Mutating a minibinder against a pyridoxamine 5'-phosphate oxidase family protein

Target, from a Gammaproteobacteria bacterium: MNRSRNRRIRMTRDQLLSSPRLGILITQRSSGVMAGVPMGVPVWFQWDGGVLSCFASKTSAKIKRLQSDPRASLLVTNVVGEPEGWVAFDGRFEIHDEGGIQLAEQLSPLYWNLDDPAKRAELEGWKQVPHAFVRLTMRPERIREGR

Starting binder, 67 residues: MDDFLELLKVLNGQPASDETLIALLQIYDPDDEENPDIRIVDVYADGGYYYIIVKYKGEEYEFKFRR

A model of the two together, with the target as the first chain:
Amino acid sequence: MNRSRNRRIRMTRDQLLSSPRLGILITQRSSGVMAGVPMGVPVWFQWDGGVLSCFASKTSAKIKRLQSDPRASLLVTNVVGEPEGWVAFDGRFEIHDEGGIQLAEQLSPLYWNLDDPAKRAELEGWKQVPHAFVRLTMRPERIREGR
Amino acid sequence: MDDFLELLKVLNGQPASDETLIALLQIYDPDDEENPDIRIVDVYADGGYYYIIVKYKGEEYEFKFRR
């Protein structure tokens, strides 16, 4: 019996991304005294077919930042107590006026138990204002992995 | 009217939880310096309700959600 195959001290990218995780979206601040300083915010994301996708409110600060400078990184890491691993996707996001709410509907059952009345009500509320959402896509220019 | 404010109006009076409020704020991604027209003044829980207080173009709005 090969016991090293049953113990993992690290996760591969595929193992790390086999379950839903928050990604830390890192963008450049567009205004204010800290303009140009990186800003990290948590997002839900999809990694599929070589495309990294997120959704956001059309008027959110992250959209304004990406309109000013589309360069970004999205960092995903283990939580404390798991085997260690991380991946970062570096590139440029495109912003699409369509597909945002569709992505929200696709991701919500992965991140939430939709039998929870509050989570169901929140999703149904988002669906009543579909024009408030945009889809973000990136084909990474570089993928970095560690640990 | 701001799309985020429209969303809050739709959600007003509906059930909420810590997780749904966090997600809503993540979708909006508040930053007073980068979005000066709308500002989240306060987010808190009291007496069986969650509250979000927003200032938009000088006017204050209160949204209330069931815990």

The site combines the target's aromatic F55, W112, W126 and F133, a largely helical stretch from A118 to A132, and a basic patch of K62, K64 and R65. Binder helix 1 lies along the helical stretch, helix 2 reaches the aromatic residues and the strand bearing target S57, and an acidic loop faces the basic patch.

All structures and binding changes here are computed by a model, not measured. Each mutant is compared with the baseline, the best design so far, and mutations always refer to the binder.

1. Does Y28K favour binding or disfavour it? Prediction: It strongly disfavours it. Binder Y28, in helix 2, only grazes target S57, T59, S60 and A61, yet with lysine the model cannot place the binder reliably. Losing the ring may matter, as may bringing a positive charge near the basic patch.

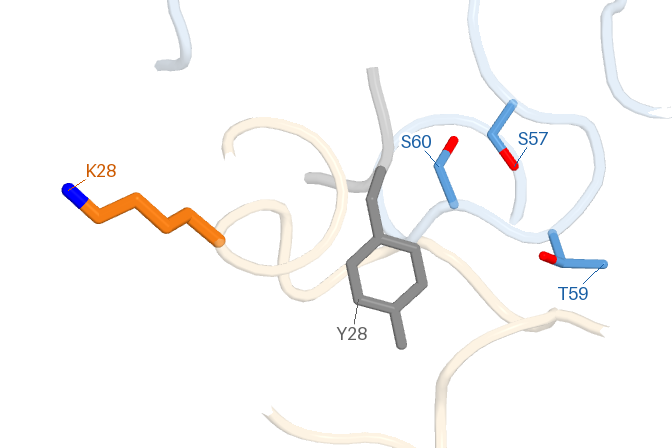
Y28K laid onto the baseline pose near target S57, T59 and S60, with the old side chain gray, the new one orange and target residues blue. Dashes in these pictures mark polar contacts in a single prediction; the text follows the consensus of the predictions, so the two can differ.

2. Is E6P+A16L expected to strengthen or weaken binding? Prediction: It weakens it greatly, leaving no dependable binding arrangement. In the baseline, binder E6 rests against target V129 and hydrogen-bonds to H131, while binder A16 brushes target A118 from a loop. Proline would remove that bond and could distort helix 1, but neither mutation is tested alone.

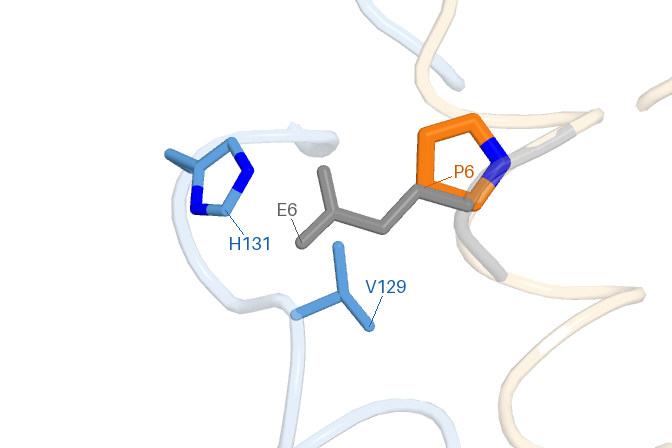
E6P laid onto the baseline pose, with target V129 and H131.

3. Does Y28W leave affinity intact? Prediction: Yes, it is about the same, and the baseline stands. Tryptophan meets target S57, A132 and F133, while binder V10 loses contact with target G125 and V129. Compared with lysine, this suggests that an aromatic ring suits position 28, though enlarging it brings no net gain.

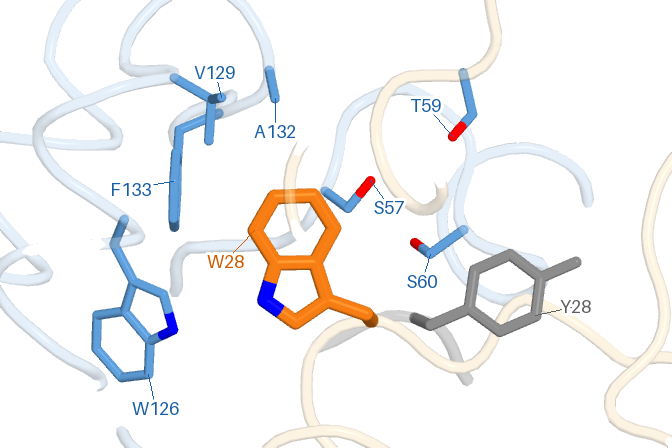
Y28W, with target S57, A132 and F133 among its neighbours.

4. Does A23F+E34Y favour binding or disfavour it? Prediction: Neither, it seems, and the pair is not kept. In helix 2, F23 extends alanine's contact with target W112 to W44, F55 and W126. In the loop, Y34 lies against target A61 and K64 but gives up hydrogen bonds to S30 and a salt bridge to R65. Gains and losses may cancel.

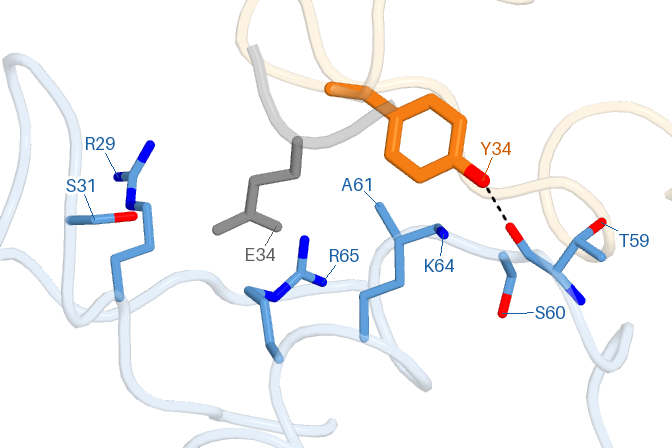
E34Y, with target residues including A61, K64 and R65.

5. Is F4L expected to strengthen or weaken binding? Prediction: It weakens it. Binder F4, in helix 1, only skims target T59, and leucine makes no lasting contact. So small a difference hardly explains the result; the ring may instead support the binder's own fold.

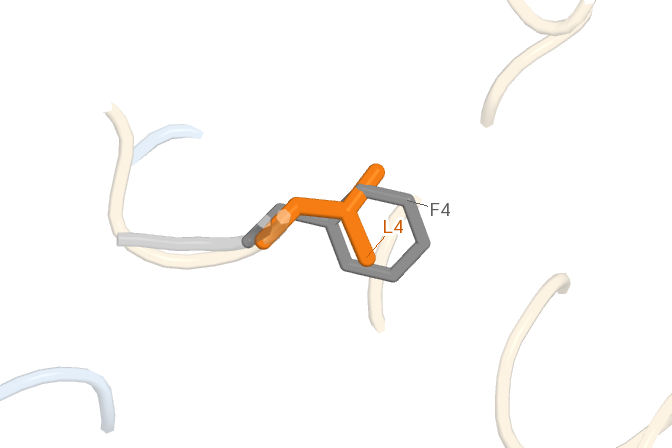
F4L, with no target residue close enough to draw.

6. Does D3E leave affinity intact? Prediction: Yes, it is essentially unchanged, so the baseline keeps D3. Either acid sits against target A132 from helix 1, and binder L11 adds a contact with target G125. A longer side chain of the same charge seems to offer little.

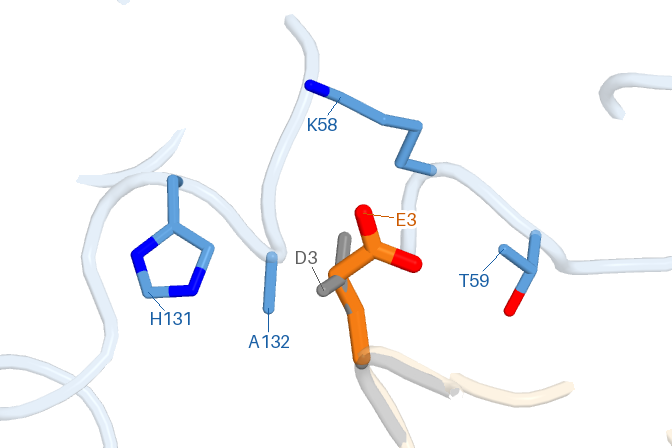
D3E beside target K58, T59, H131 and A132.

7. Does A23L favour binding or disfavour it? Prediction: It disfavours it heavily. Binder A23 nestles against target W112, whereas the leucine mutant finds no convincing placement. Size alone cannot explain this, since phenylalanine is tolerated alongside E34Y. Perhaps a flat ring fits among the target's aromatic residues where a branched chain cannot.

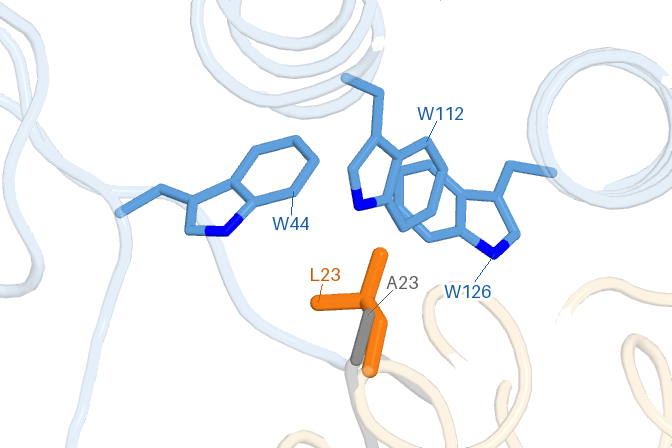
A23L laid onto the baseline pose, with target W44, W112 and W126.

8. Is D2T+L11P expected to strengthen or weaken binding? Prediction: It weakens it severely, and the binder's position becomes uncertain. In the baseline, binder D2, just before helix 1, hydrogen-bonds to target T59, and binder L11 leans on target E122. Proline may disrupt helix 1, although D2T could share the blame.

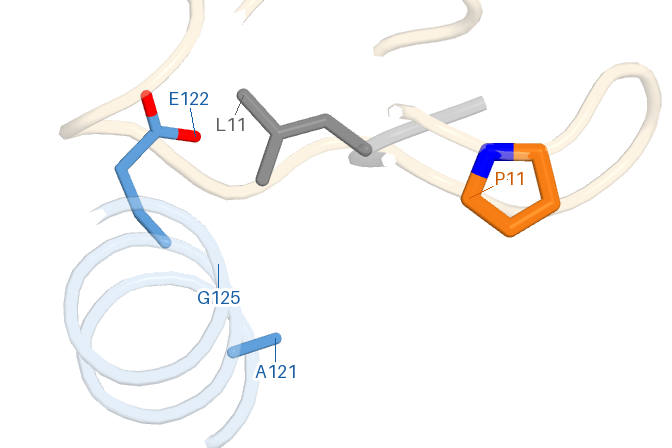
L11P laid onto the baseline pose, with target A121, E122 and G125.

9. Does A16V+L24F leave affinity intact? Prediction: No, it drops sharply, and no reliable complex emerges. Binder A16 lightly touches target A118, and binder L24, in helix 2, just reaches target E122 and W126. Added bulk could crowd the interface or the binder's core, but these faint contacts do not settle the cause.

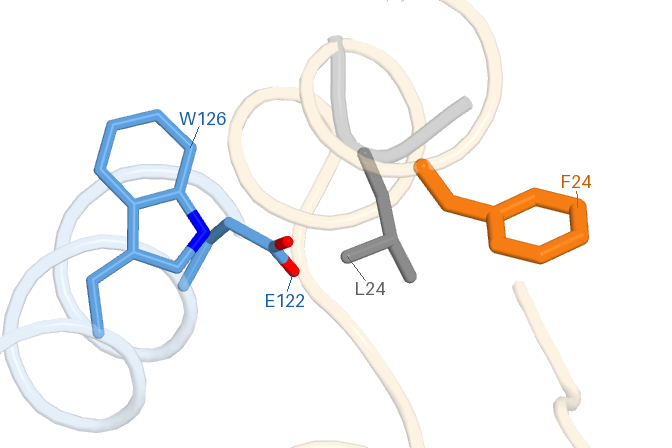
L24F laid onto the baseline pose, with target E122 and W126.

10. Does I27L+Y28F favour binding or disfavour it? Prediction: It strongly disfavours it. Binder I27, in helix 2, fits against target F55, A56, S57, W126 and F133, and its backbone hydrogen-bonds to that of S57. Leucine retains only the packing with S57 and F133, while binder F28 grazes target S60. Altered branching may spoil the fit, though tyrosine's lost hydroxyl could also count.

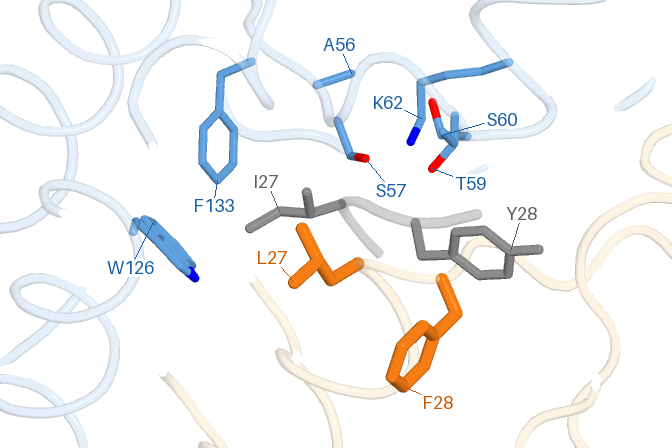
I27L+Y28F, with target residues including S57, S60, W126 and F133.

11. Is L11F+E19A expected to strengthen or weaken binding? Prediction: It weakens it greatly, with no trustworthy placement. Binder L11 normally meets target E122, and binder E19, in helix 2, meets target K119. The ring may fit poorly, or removing an acid beside lysine may cost attraction; the two effects cannot be separated here.

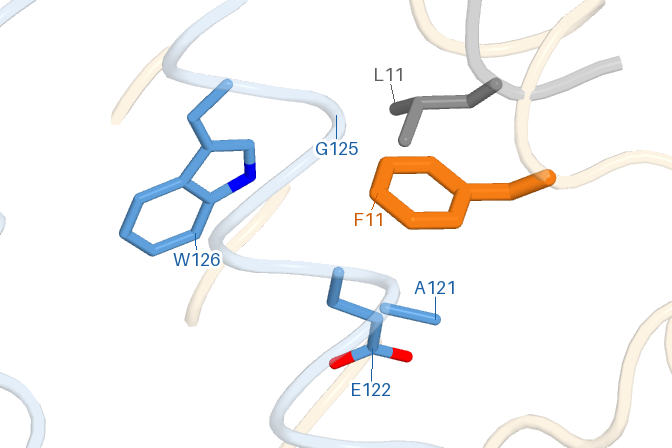
L11F near target A121, E122, G125 and W126.

12. Does E6I+Q26A leave affinity intact? Prediction: No, it falls steeply, and the complex is poorly defined. Isoleucine cannot reproduce binder E6's hydrogen bond to target H131. Binder Q26, in helix 2, rests on target P42 and bonds through its backbone to K62; alanine could keep that bond but probably not the packing. Either loss might contribute.

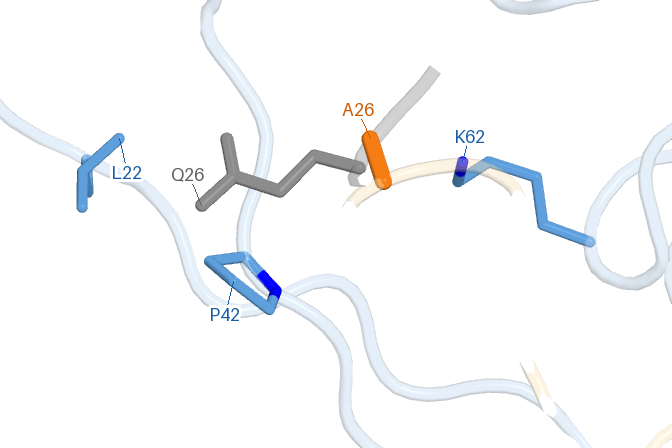
Q26A laid onto the baseline pose, with target L22, P42 and K62.

13. Does L11N favour binding or disfavour it? Prediction: It disfavours it. Leucine presses against target E122, whereas asparagine only brushes A121, E122 and G125. This single mutation suggests that leucine's nonpolar surface is useful even beside an acid, perhaps because it covers the carbon portion of the glutamate.

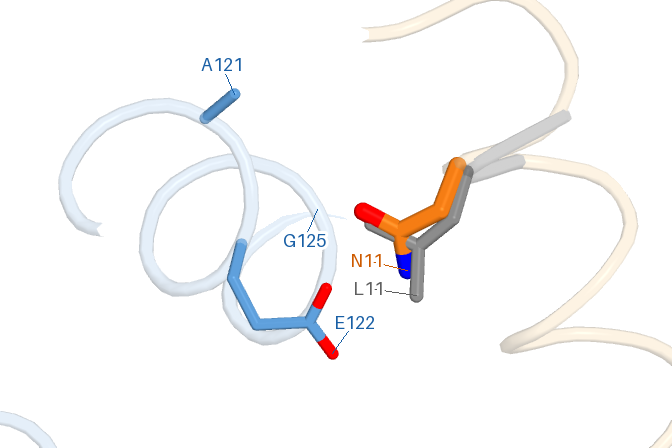
L11N beside target A121, E122 and G125.

14. Is A16I+I27L expected to strengthen or weaken binding? Prediction: It weakens it greatly. Binder I16 makes only glancing contacts, and L27 again loses target F55, A56 and the backbone bond to S57. The repetition casts suspicion on leucine, although every mutant enlarging binder A16 has also fared badly.

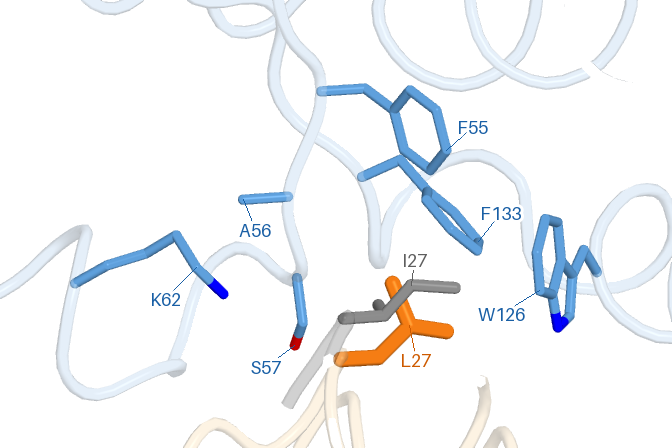
I27L, with target residues including F55, S57, W126 and F133.

15. Does I27M+D32P leave affinity intact? Prediction: No, affinity actually increases, and both mutations enter the baseline. Methionine preserves isoleucine's contacts and adds a backbone hydrogen bond to target K62. Binder Y28 gains contact with target S60, while binder E34 trades its salt bridge to target R65 for packing against A61. Neither D32 nor P32 steadily touches the target, so proline might act by stiffening the loop. Either mutation could be responsible.

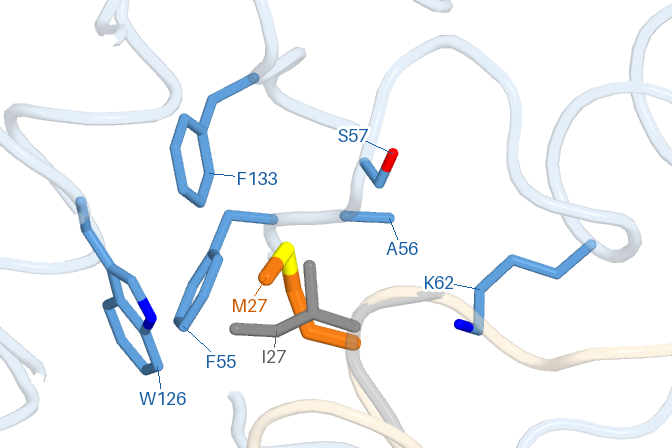
I27M, with target residues including F55, S57, K62 and F133.

16. Does T20S+E33D favour binding or disfavour it? Prediction: Neither, it seems, so the baseline is unchanged. In helix 2, serine loses threonine's contact with target W112 but keeps A118, K119 and E122. In the loop, D33 retains the backbone hydrogen bond to target S31. Both shorter side chains apparently preserve enough of the interface.

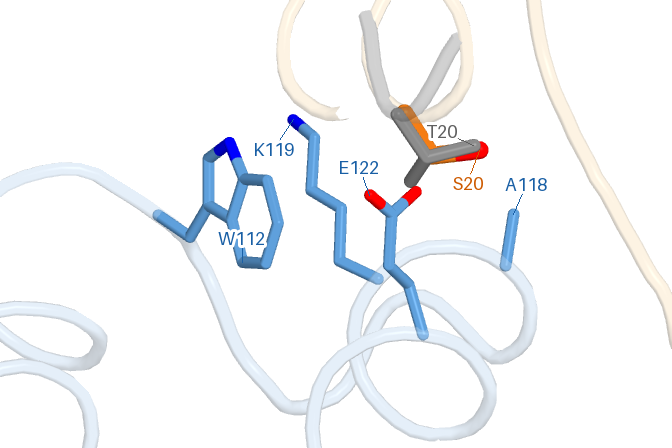
T20S near target W112, A118, K119 and E122.

17. Is D3P expected to strengthen or weaken binding? Prediction: It strengthens it and joins the baseline. Proline keeps the contact with target A132 and adds H131, while binder Y28 gains target T59. Proline often suits the first turn of a helix, so it may steady helix 1 while offering a nonpolar surface that aspartate and glutamate supply less well.

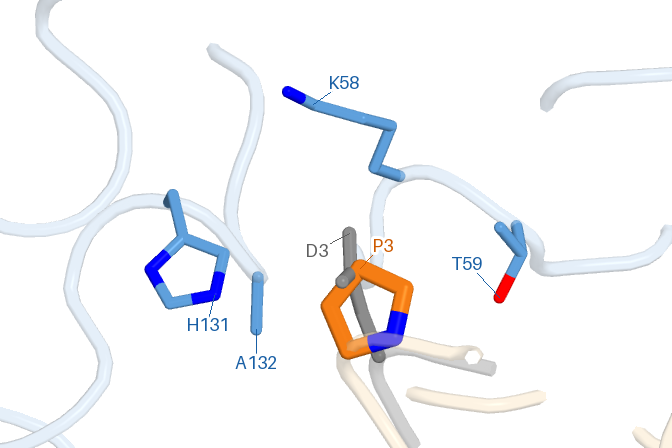
D3P beside target K58, T59, H131 and A132.

18. Does M27I+P36L leave affinity intact? Prediction: No, it rises, and both mutations are kept. The restored isoleucine contacts target F55, W126 and F133 and retains the backbone bond to S57, though not methionine's bond to K62. In the loop, L36 lies against target A61 and K64, where proline only grazed K64. That added packing plausibly helps, but P36L is not tested alone.

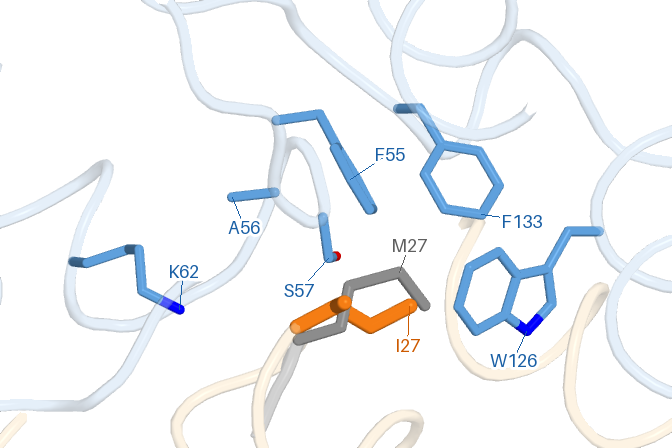
M27I, with target residues including F55, S57, W126 and F133.

The best design is mutant 18, which is predicted to bind far better than the starting binder. With position 27 back to isoleucine, its net change is D3P+D32P+P36L.

Final binder: MDPFLELLKVLNGQPASDETLIALLQIYDPDPEENLDIRIVDVYADGGYYYIIVKYKGEEYEFKFRR

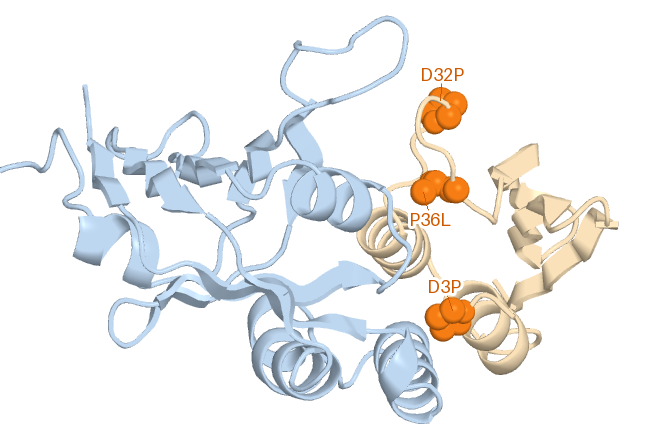
The final complex, with the target pale blue, the binder pale orange and side chains that differ from the start as orange spheres.

Against this target, the predictions favour a helix 2 with isoleucine or methionine at position 27, seated against target F55 and F133 and joined backbone to backbone with S57. Tyrosine or tryptophan suits binder position 28, and alanine suffices at 23, facing target W112. On helix 1, they favour proline at 3, phenylalanine at 4 and leucine at 11, with nonpolar L7 and V10 covering the target's helical stretch.

The best design also keeps hydrogen bonds from binder E6 to target H131 and from binder Q26 to target K62. Its loop presents acidic D29 and D31 to target R65, although neither acid was varied, and carries P32 and L36, each introduced in a successful pair. The salt bridge from binder E34 appears dispensable.

The predictions argue directly against Y28K, A23L, F4L and L11N. With less certainty, because the evidence comes from paired mutations, they also discourage leucine at 27, replacing E6, enlarging A16 or L24, and placing proline beyond the first turn of helix 1.